Engineer: The starting design is a 91-residue minibinder against an HTH arsR-type domain-containing protein from Candidatus Izimaplasma. How does it sit?

Target: MHDHKHDKLVDIQETVKLFKIFSDYTRLRIIELLYSGEKCVQDIADSLETSQSAISHQLKLLRDMNVVSARKDGKQVIYSLQDNHIKEIFLIGYSHATECKI

Starting design: MSPLDELYEMLKEQRGADYADRVFRNYSVILPVIRKSERAQREFFEFMKVFVEIRELEEAGDEANAAEIERLKREKLRILRRIARILAEQQ

Modelled complex:
């Protein structure tokens, strides 16, 4: 059985990586768009007025960290937020920031 | 009248139309999703009711309210977590 210290260190490093993913303006805008429902790359790119290649790159980073998931729908790839934990993290953070403005 | 319509009227009456407009504008990202569920709308109403109560106690500045403010803050977080769970069930 492996050392508990090693397991705890790995957990913290993964948490750091997750928050670093959230700490980017473009990635947060993608998460914000997906909070209202699943979307394809083109819809996200159109909404953010940027290229599909730039959005695809950001979605890859988000998918690698299990922040978003993808499914194929015919020729399109449809993205959504990964799970309930990601949705809770976004909503709590969003509301915390919004509460400061009201 | 929906729970969100009732919330708007409550906010307008308690803190004015400009405040009610500001709340609905600043929450515009999640309100469309909340509108899809009457349960979520009722919870958001309760969230804002608790939020406004906290603000009023803070504005009063009475140190005797410190414990009640902390209790209300815990309740506010519990409500927000319920909203997130309700909305997650719809996707």
């Amino acid at each position: 059985m492996h050392d508990h210290k090693h397991d705890k260190l790995v957990d913290i490093q993964e948490t750091v990586k997750l928050f670093k993913i959230f700490s980017d303006y473009t990635r947060l805008r993608i998460i914000e768009l997906l909070y209202s429902g699943e979307k394809c790359v083109q819809d996200i790119a159109d909404s953010l007025e940027t290229s599909q290649s730039a959005i695809s790159h950001q979605l890859k980073l988000l998918r690698d960290m299990n922040v978003v998931s993808a499914r194929k729908d015919g020729k399109q790839v449809i993205y959504s937020l990964q799970d309930n934990h990601i949705k809770e993290i976004f909503l709590i953070g969003y509301s915390h920031a919004t509460e400061c403005k009201i | 009248m929906s729970p969100l319509d009732e919330l708007y009227e409550m906010l307008k009456e308690q803190r004015g139309a400009d405040y009610a407009d500001r709340v609905f504008r600043n929450y515009s990202v999640i309100l469309p999703v909340i509108r899809k569920s009457e349960r979520a709308q009722r919870e958001f109403f309760e969230f804002m009711k608790v939020f406004v109560e906290i603000r009023e106690l803070e504005e009063a500045g009475d140190e005797a309210n410190a414990a009640e403010i902390e209790r209300l803050k815990r309740e506010k977080l519990r409500i927000l977590r319920r909203i997130a769970r309700i909305l997650a069930e719809q996707q």

Analyst: Every structure and binding outcome here is computed, not measured. Binder helices 2 and 4 gather around the target's C-terminal end, notably target E99 and I102. Helix 5 lies along target L91, I92 and S95, while the loop after helix 2 meets target Y94. I'll prefix target residues with "target"; the rest are the binder's. Each mutant is compared with the parent sequence, the best design so far.

Engineer: What does F51L/R55T/R81N do?

Analyst: It is predicted to diminish binding. In helix 4, leucine loses F51's packing against target I102, and threonine loses R55's hydrogen bond to the backbone of target E99. Position 81 only grazes the target either way. Shorter reach may be the cost, though the mutations aren't separated.

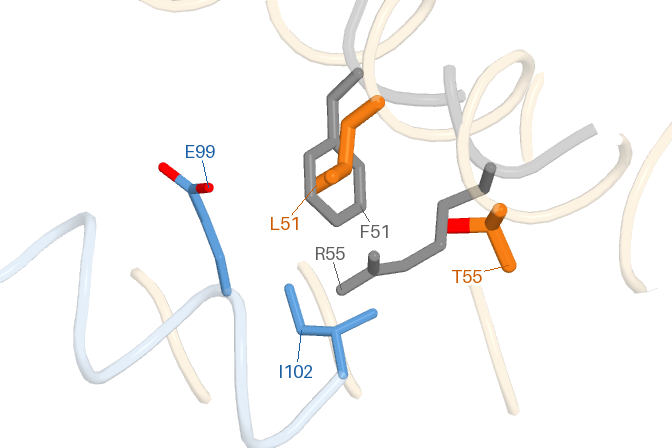
F51L and R55T near target E99 and I102, with old side chains gray, new ones orange and target residues blue. Dashes in these pictures mark polar contacts in a single prediction; a bond that most other predictions lack is treated as absent in the text.

Engineer: And A88V?

Analyst: Predicted binding is essentially unchanged. This loop residue still rests against target K87 and adds target N84, but the extra contact brings no evident benefit, so alanine stays.

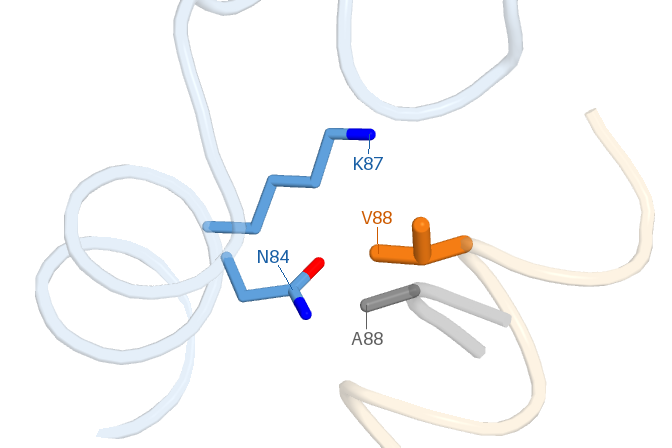
A88V with target N84 and K87.

Engineer: How about Y19L/F51M/A88G?

Analyst: It is strongly disfavored by the calculation, and no reliable pose emerges. In the parent sequence, Y19 and F51 both contact target I102, Y19 also hydrogen-bonds to its backbone, and A88 touches target K87. Removing both rings may loosen the hold on the target's end, but that is inference.

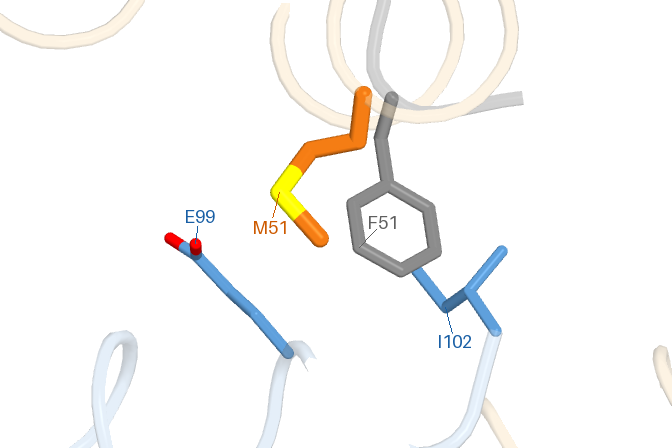
F51M with target E99 and I102.

Engineer: What happens with Y19R/K76R/L80R?

Analyst: Predicted binding is far weaker, with no dependable placement. In helix 5, K76 originally forms a salt bridge with target E99, and L80 lies against target L91 and S95. A long, charged arginine plausibly fits poorly at 80, although the Y19 ring disappears too.

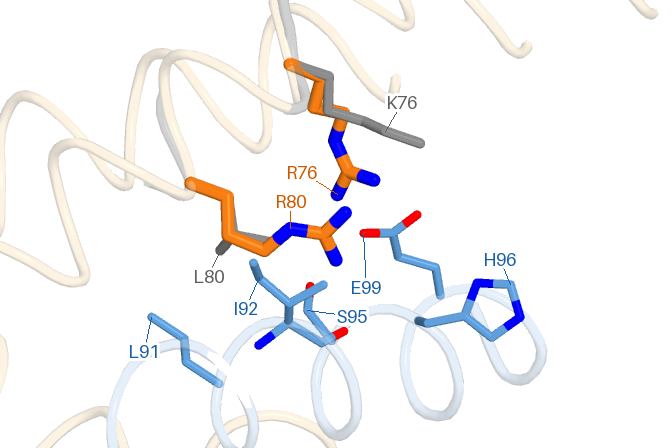
L80R and K76R laid onto the parent's pose, with target L91, I92, S95, H96 and E99.

Engineer: And K76W/L80Y/I83T?

Analyst: This mutant is predicted to destabilize the complex greatly, and its pose is uncertain. Tryptophan cannot make K76's salt bridge, tyrosine may crowd L80's site, and threonine offers target L91 less nonpolar surface than I83. Any of these could contribute.

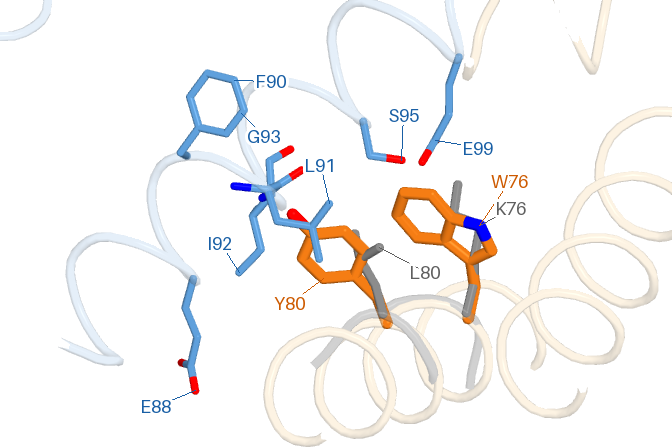
L80Y and K76W laid onto the parent's pose, with target residues including L91, S95 and E99.

Engineer: What about R22F/V29H/R55K?

Analyst: It performs about like the parent sequence in silico and isn't kept. F22 trades a hydrogen bond to the backbone of target K101 for packing against target I102. H29 adds hydrogen bonds to target E32 and Y94, and position 55 switches backbone partners from target E99 to target I102. N26 and M48 lose some packing, so gains and losses may cancel.

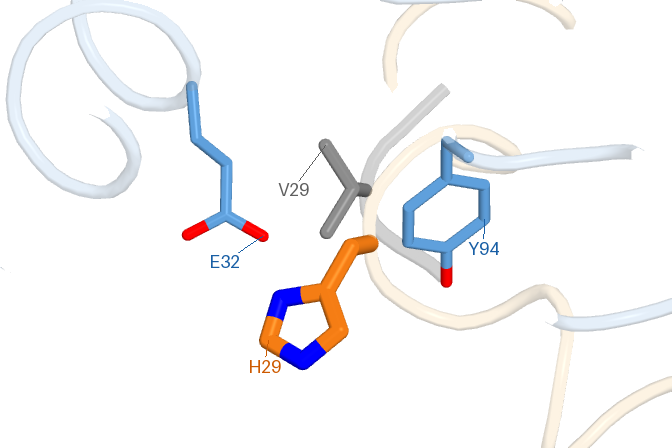
V29H with target E32 and Y94.

Engineer: How does A17E/V29A/V52F fare?

Analyst: The calculation shows no clear preference, so the parent sequence stays. Positions 17 and 52 make no lasting target contact. Alanine keeps valine's packing partners and adds a backbone hydrogen bond to target Y94, while Y27 and M48 lose some packing.

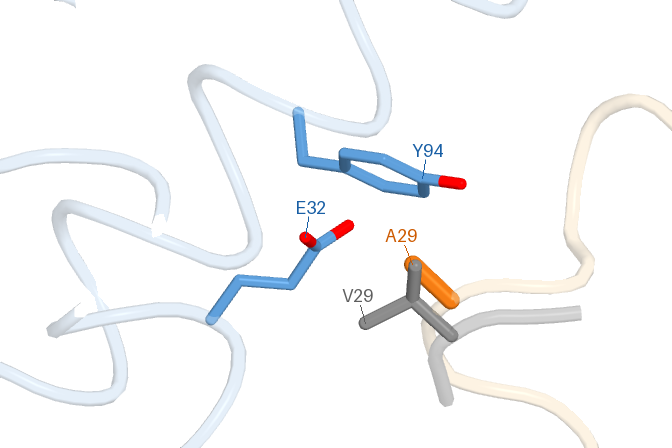
V29A with target E32 and Y94.

Engineer: And V29G/V33A/R55K?

Analyst: It is predicted to boost binding and becomes the parent sequence. G29 gives up side-chain packing for a backbone hydrogen bond to target Y94. In helix 3, A33 touches target Y35 as well as target S36, and the binder's K36 gains a hydrogen bond to the latter's backbone. K55 bonds to the backbone of target I102. Smaller side chains may let the loop and helix settle closer, but no single mutation can take the credit.

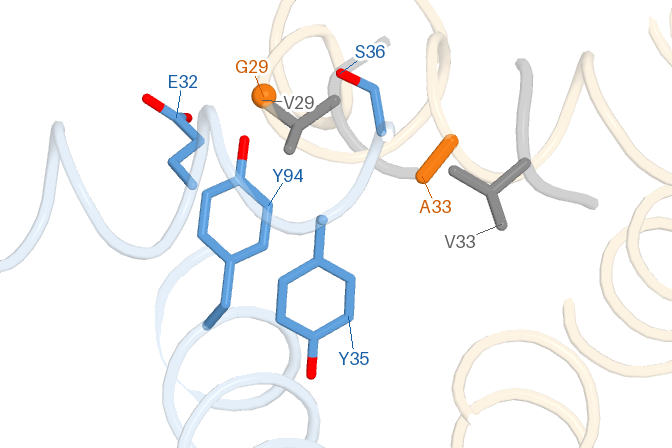
V29G and V33A with target E32, Y35, S36 and Y94.

Engineer: What does F47Y do?

Analyst: Predicted binding holds level, and the mutant is set aside. In helix 4, tyrosine replaces packing against target E99 with a hydrogen bond. Meanwhile, Y27 loses target S95 and I30 loses target L91, perhaps offsetting that bond.

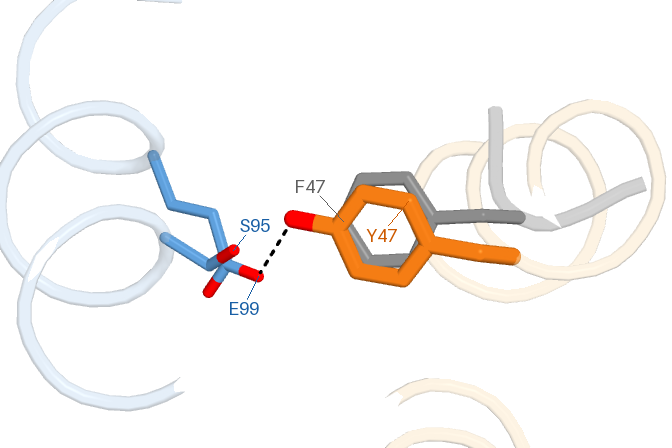
F47Y with target S95 and E99.

Engineer: How about N26R/F51L/A84T?

Analyst: It underperforms in silico. R26 and L51 keep their predecessors' partners, while T84 retains target E88 but loses target K87. Despite some new contacts elsewhere, Y19 and Y27 lose their hydrogen bonds, which suggests a less favorable seating.

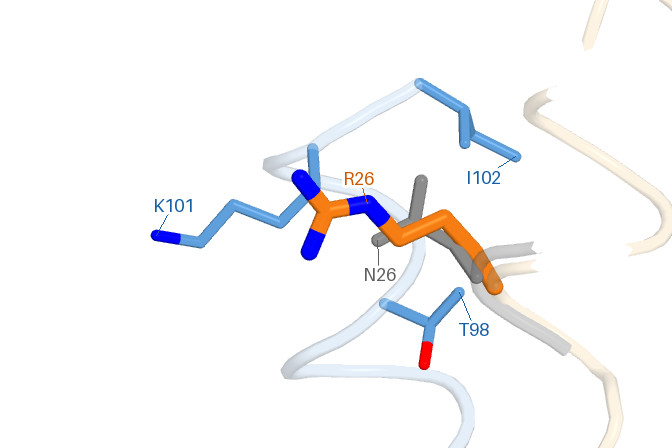
N26R with target T98, K101 and I102.

Engineer: And N26S/G29E/A84T?

Analyst: Predicted binding is weaker. Serine keeps the backbone bond to target Y94 but loses N26's packing against target K101 and I102. E29 loses glycine's backbone bond and puts a negative charge near target E32, probably a repulsive pairing. T84 keeps alanine's partners.

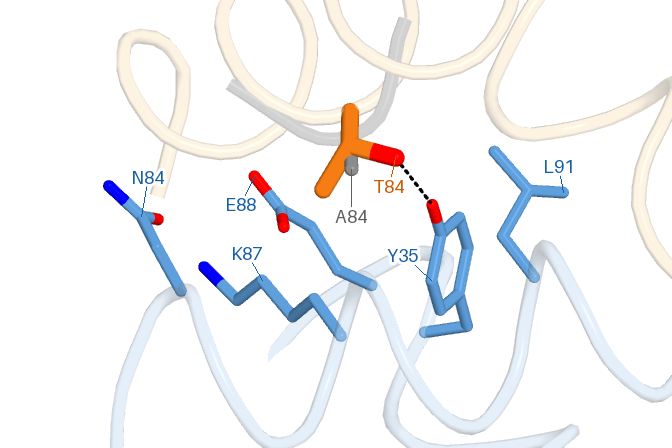
A84T with target residues including K87, E88 and L91.

Engineer: What happens with Y27F/F47Y/L87Y?

Analyst: The combination is predicted to stabilize the complex, and all three mutations carry forward. Without its hydroxyl, the ring at 27 loses the hydrogen bond to target S95, but it keeps its packing and also reaches target I102. Y47 bonds to target E99, while Y87 leaves target Y35 and merely brushes target K87. Since F47Y alone is neutral, the gain presumably needs at least one of the others.

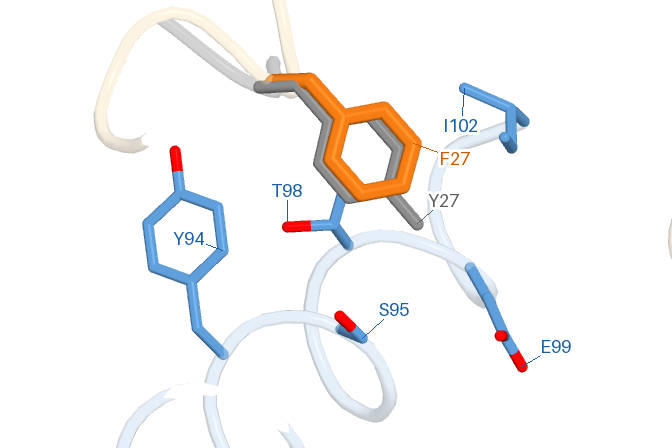
Y27F with target Y94, S95, T98, E99 and I102.

Engineer: And Y87P?

Analyst: It is favored by the calculation and joins the parent sequence. Tyrosine hardly engages the target, and proline makes no persistent contact, so contacts don't explain the gain. Proline might restrain the loop after helix 5.

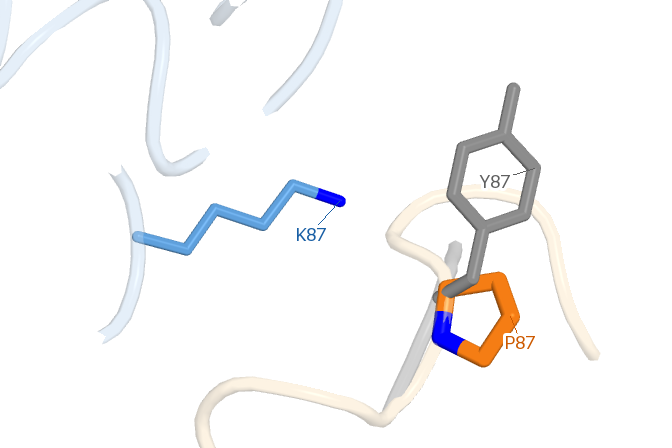
Y87P with target K87.

Engineer: What about F51L alone?

Analyst: Predicted binding is about the same, so F51 stays. Leucine keeps target E99 but loses target I102, and Y19 and R22 lose hydrogen bonds. New K55 contacts with target E99 and I102 may compensate. The earlier setbacks involving F51L may therefore owe more to the accompanying mutations, though the background differs.

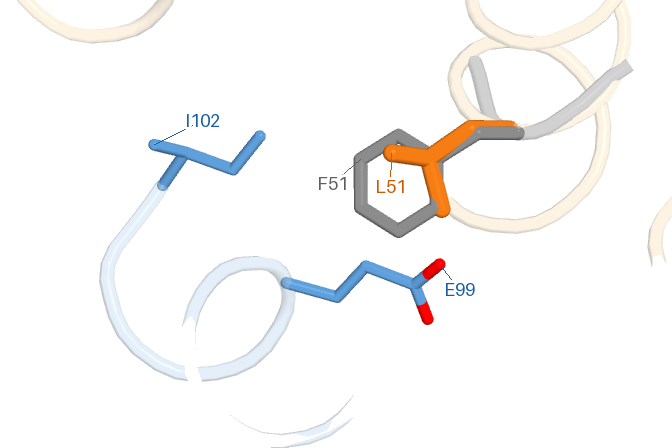
F51L with target E99 and I102.

Engineer: How does E56D fare?

Analyst: It makes no appreciable difference in silico and isn't adopted. Neither acidic side chain has a regular target partner from this helix 4 position.

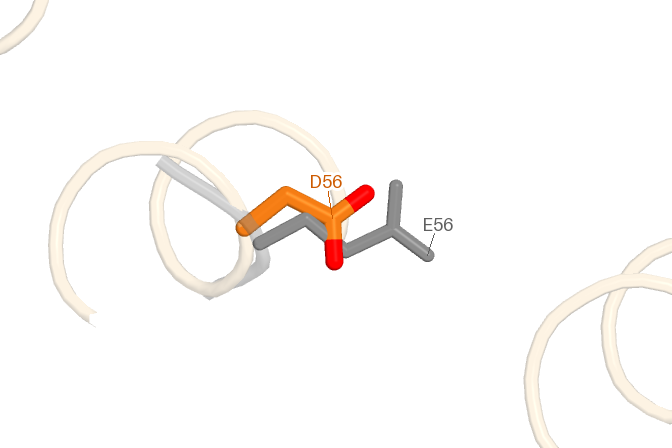
E56D, with no target residue close enough to draw.

Engineer: And F27L/K36R/Y47V?

Analyst: It is predicted to diminish binding sharply. L27 only skims target Y94 and T98 and loses target I102, while V47 no longer reaches target E99. R36 keeps its bond to the backbone of target S36 but sits near the like charge of target K39. Lost aromatic bulk and charge repulsion are both plausible causes.

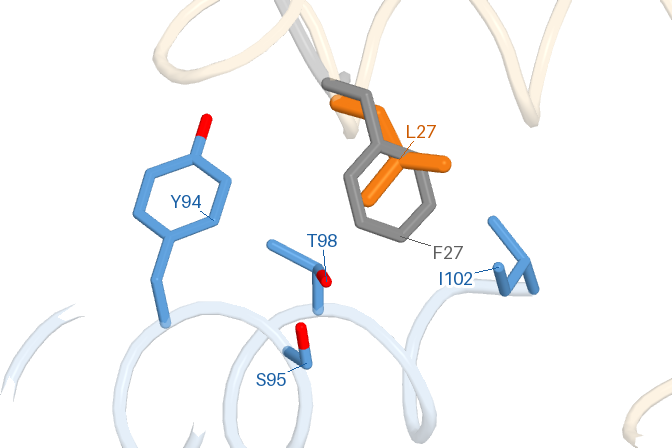
F27L with target Y94, S95, T98 and I102.

Engineer: Which design comes out best overall?

Analyst: The one carrying Y27F/V29G/V33A/F47Y/R55K/L87P. Its predicted binding is far stronger than the starting design's, and its interface is modelled with confidence.

Final design: MSPLDELYEMLKEQRGADYADRVFRNFSGILPAIRKSERAQREFFEYMKVFVEIKELEEAGDEANAAEIERLKREKLRILRRIARIPAEQQ

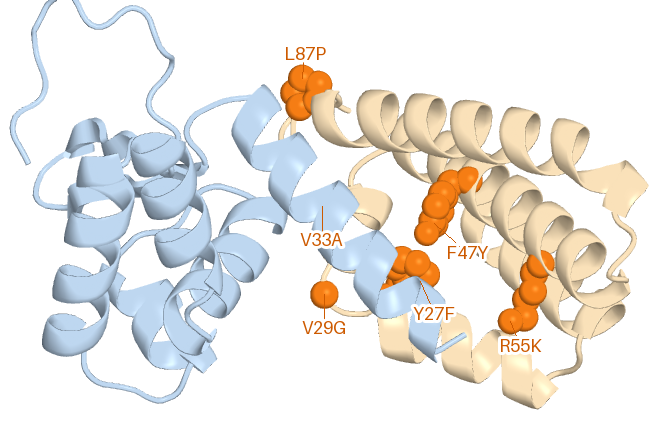
The final complex, with the target pale blue, the binder pale orange and side chains that differ from the start as orange spheres.

Engineer: What does this target want from a binder?

Analyst: The predictions favor aromatic rings at 19, 27 and 47 around target Y94, E99 and I102, while 51 tolerates leucine as well as phenylalanine. They favor N26 against the target's end, a long hydrogen-bond donor at 55, and K76 paired with target E99. Small residues at 29 and 33 suit the surface around target Y94 and Y35, and proline is preferred to tyrosine at 87. Along helix 5, aliphatic L80 and I83 cover target L91, while R81 and R85 form modelled salt bridges with target E88.

Most of these preferences come from combined mutations, so they are tentative individually. The calculations argue against removing several interface rings at once, placing bulky or charged residues at 80, and bringing like charges near target E32 or K39.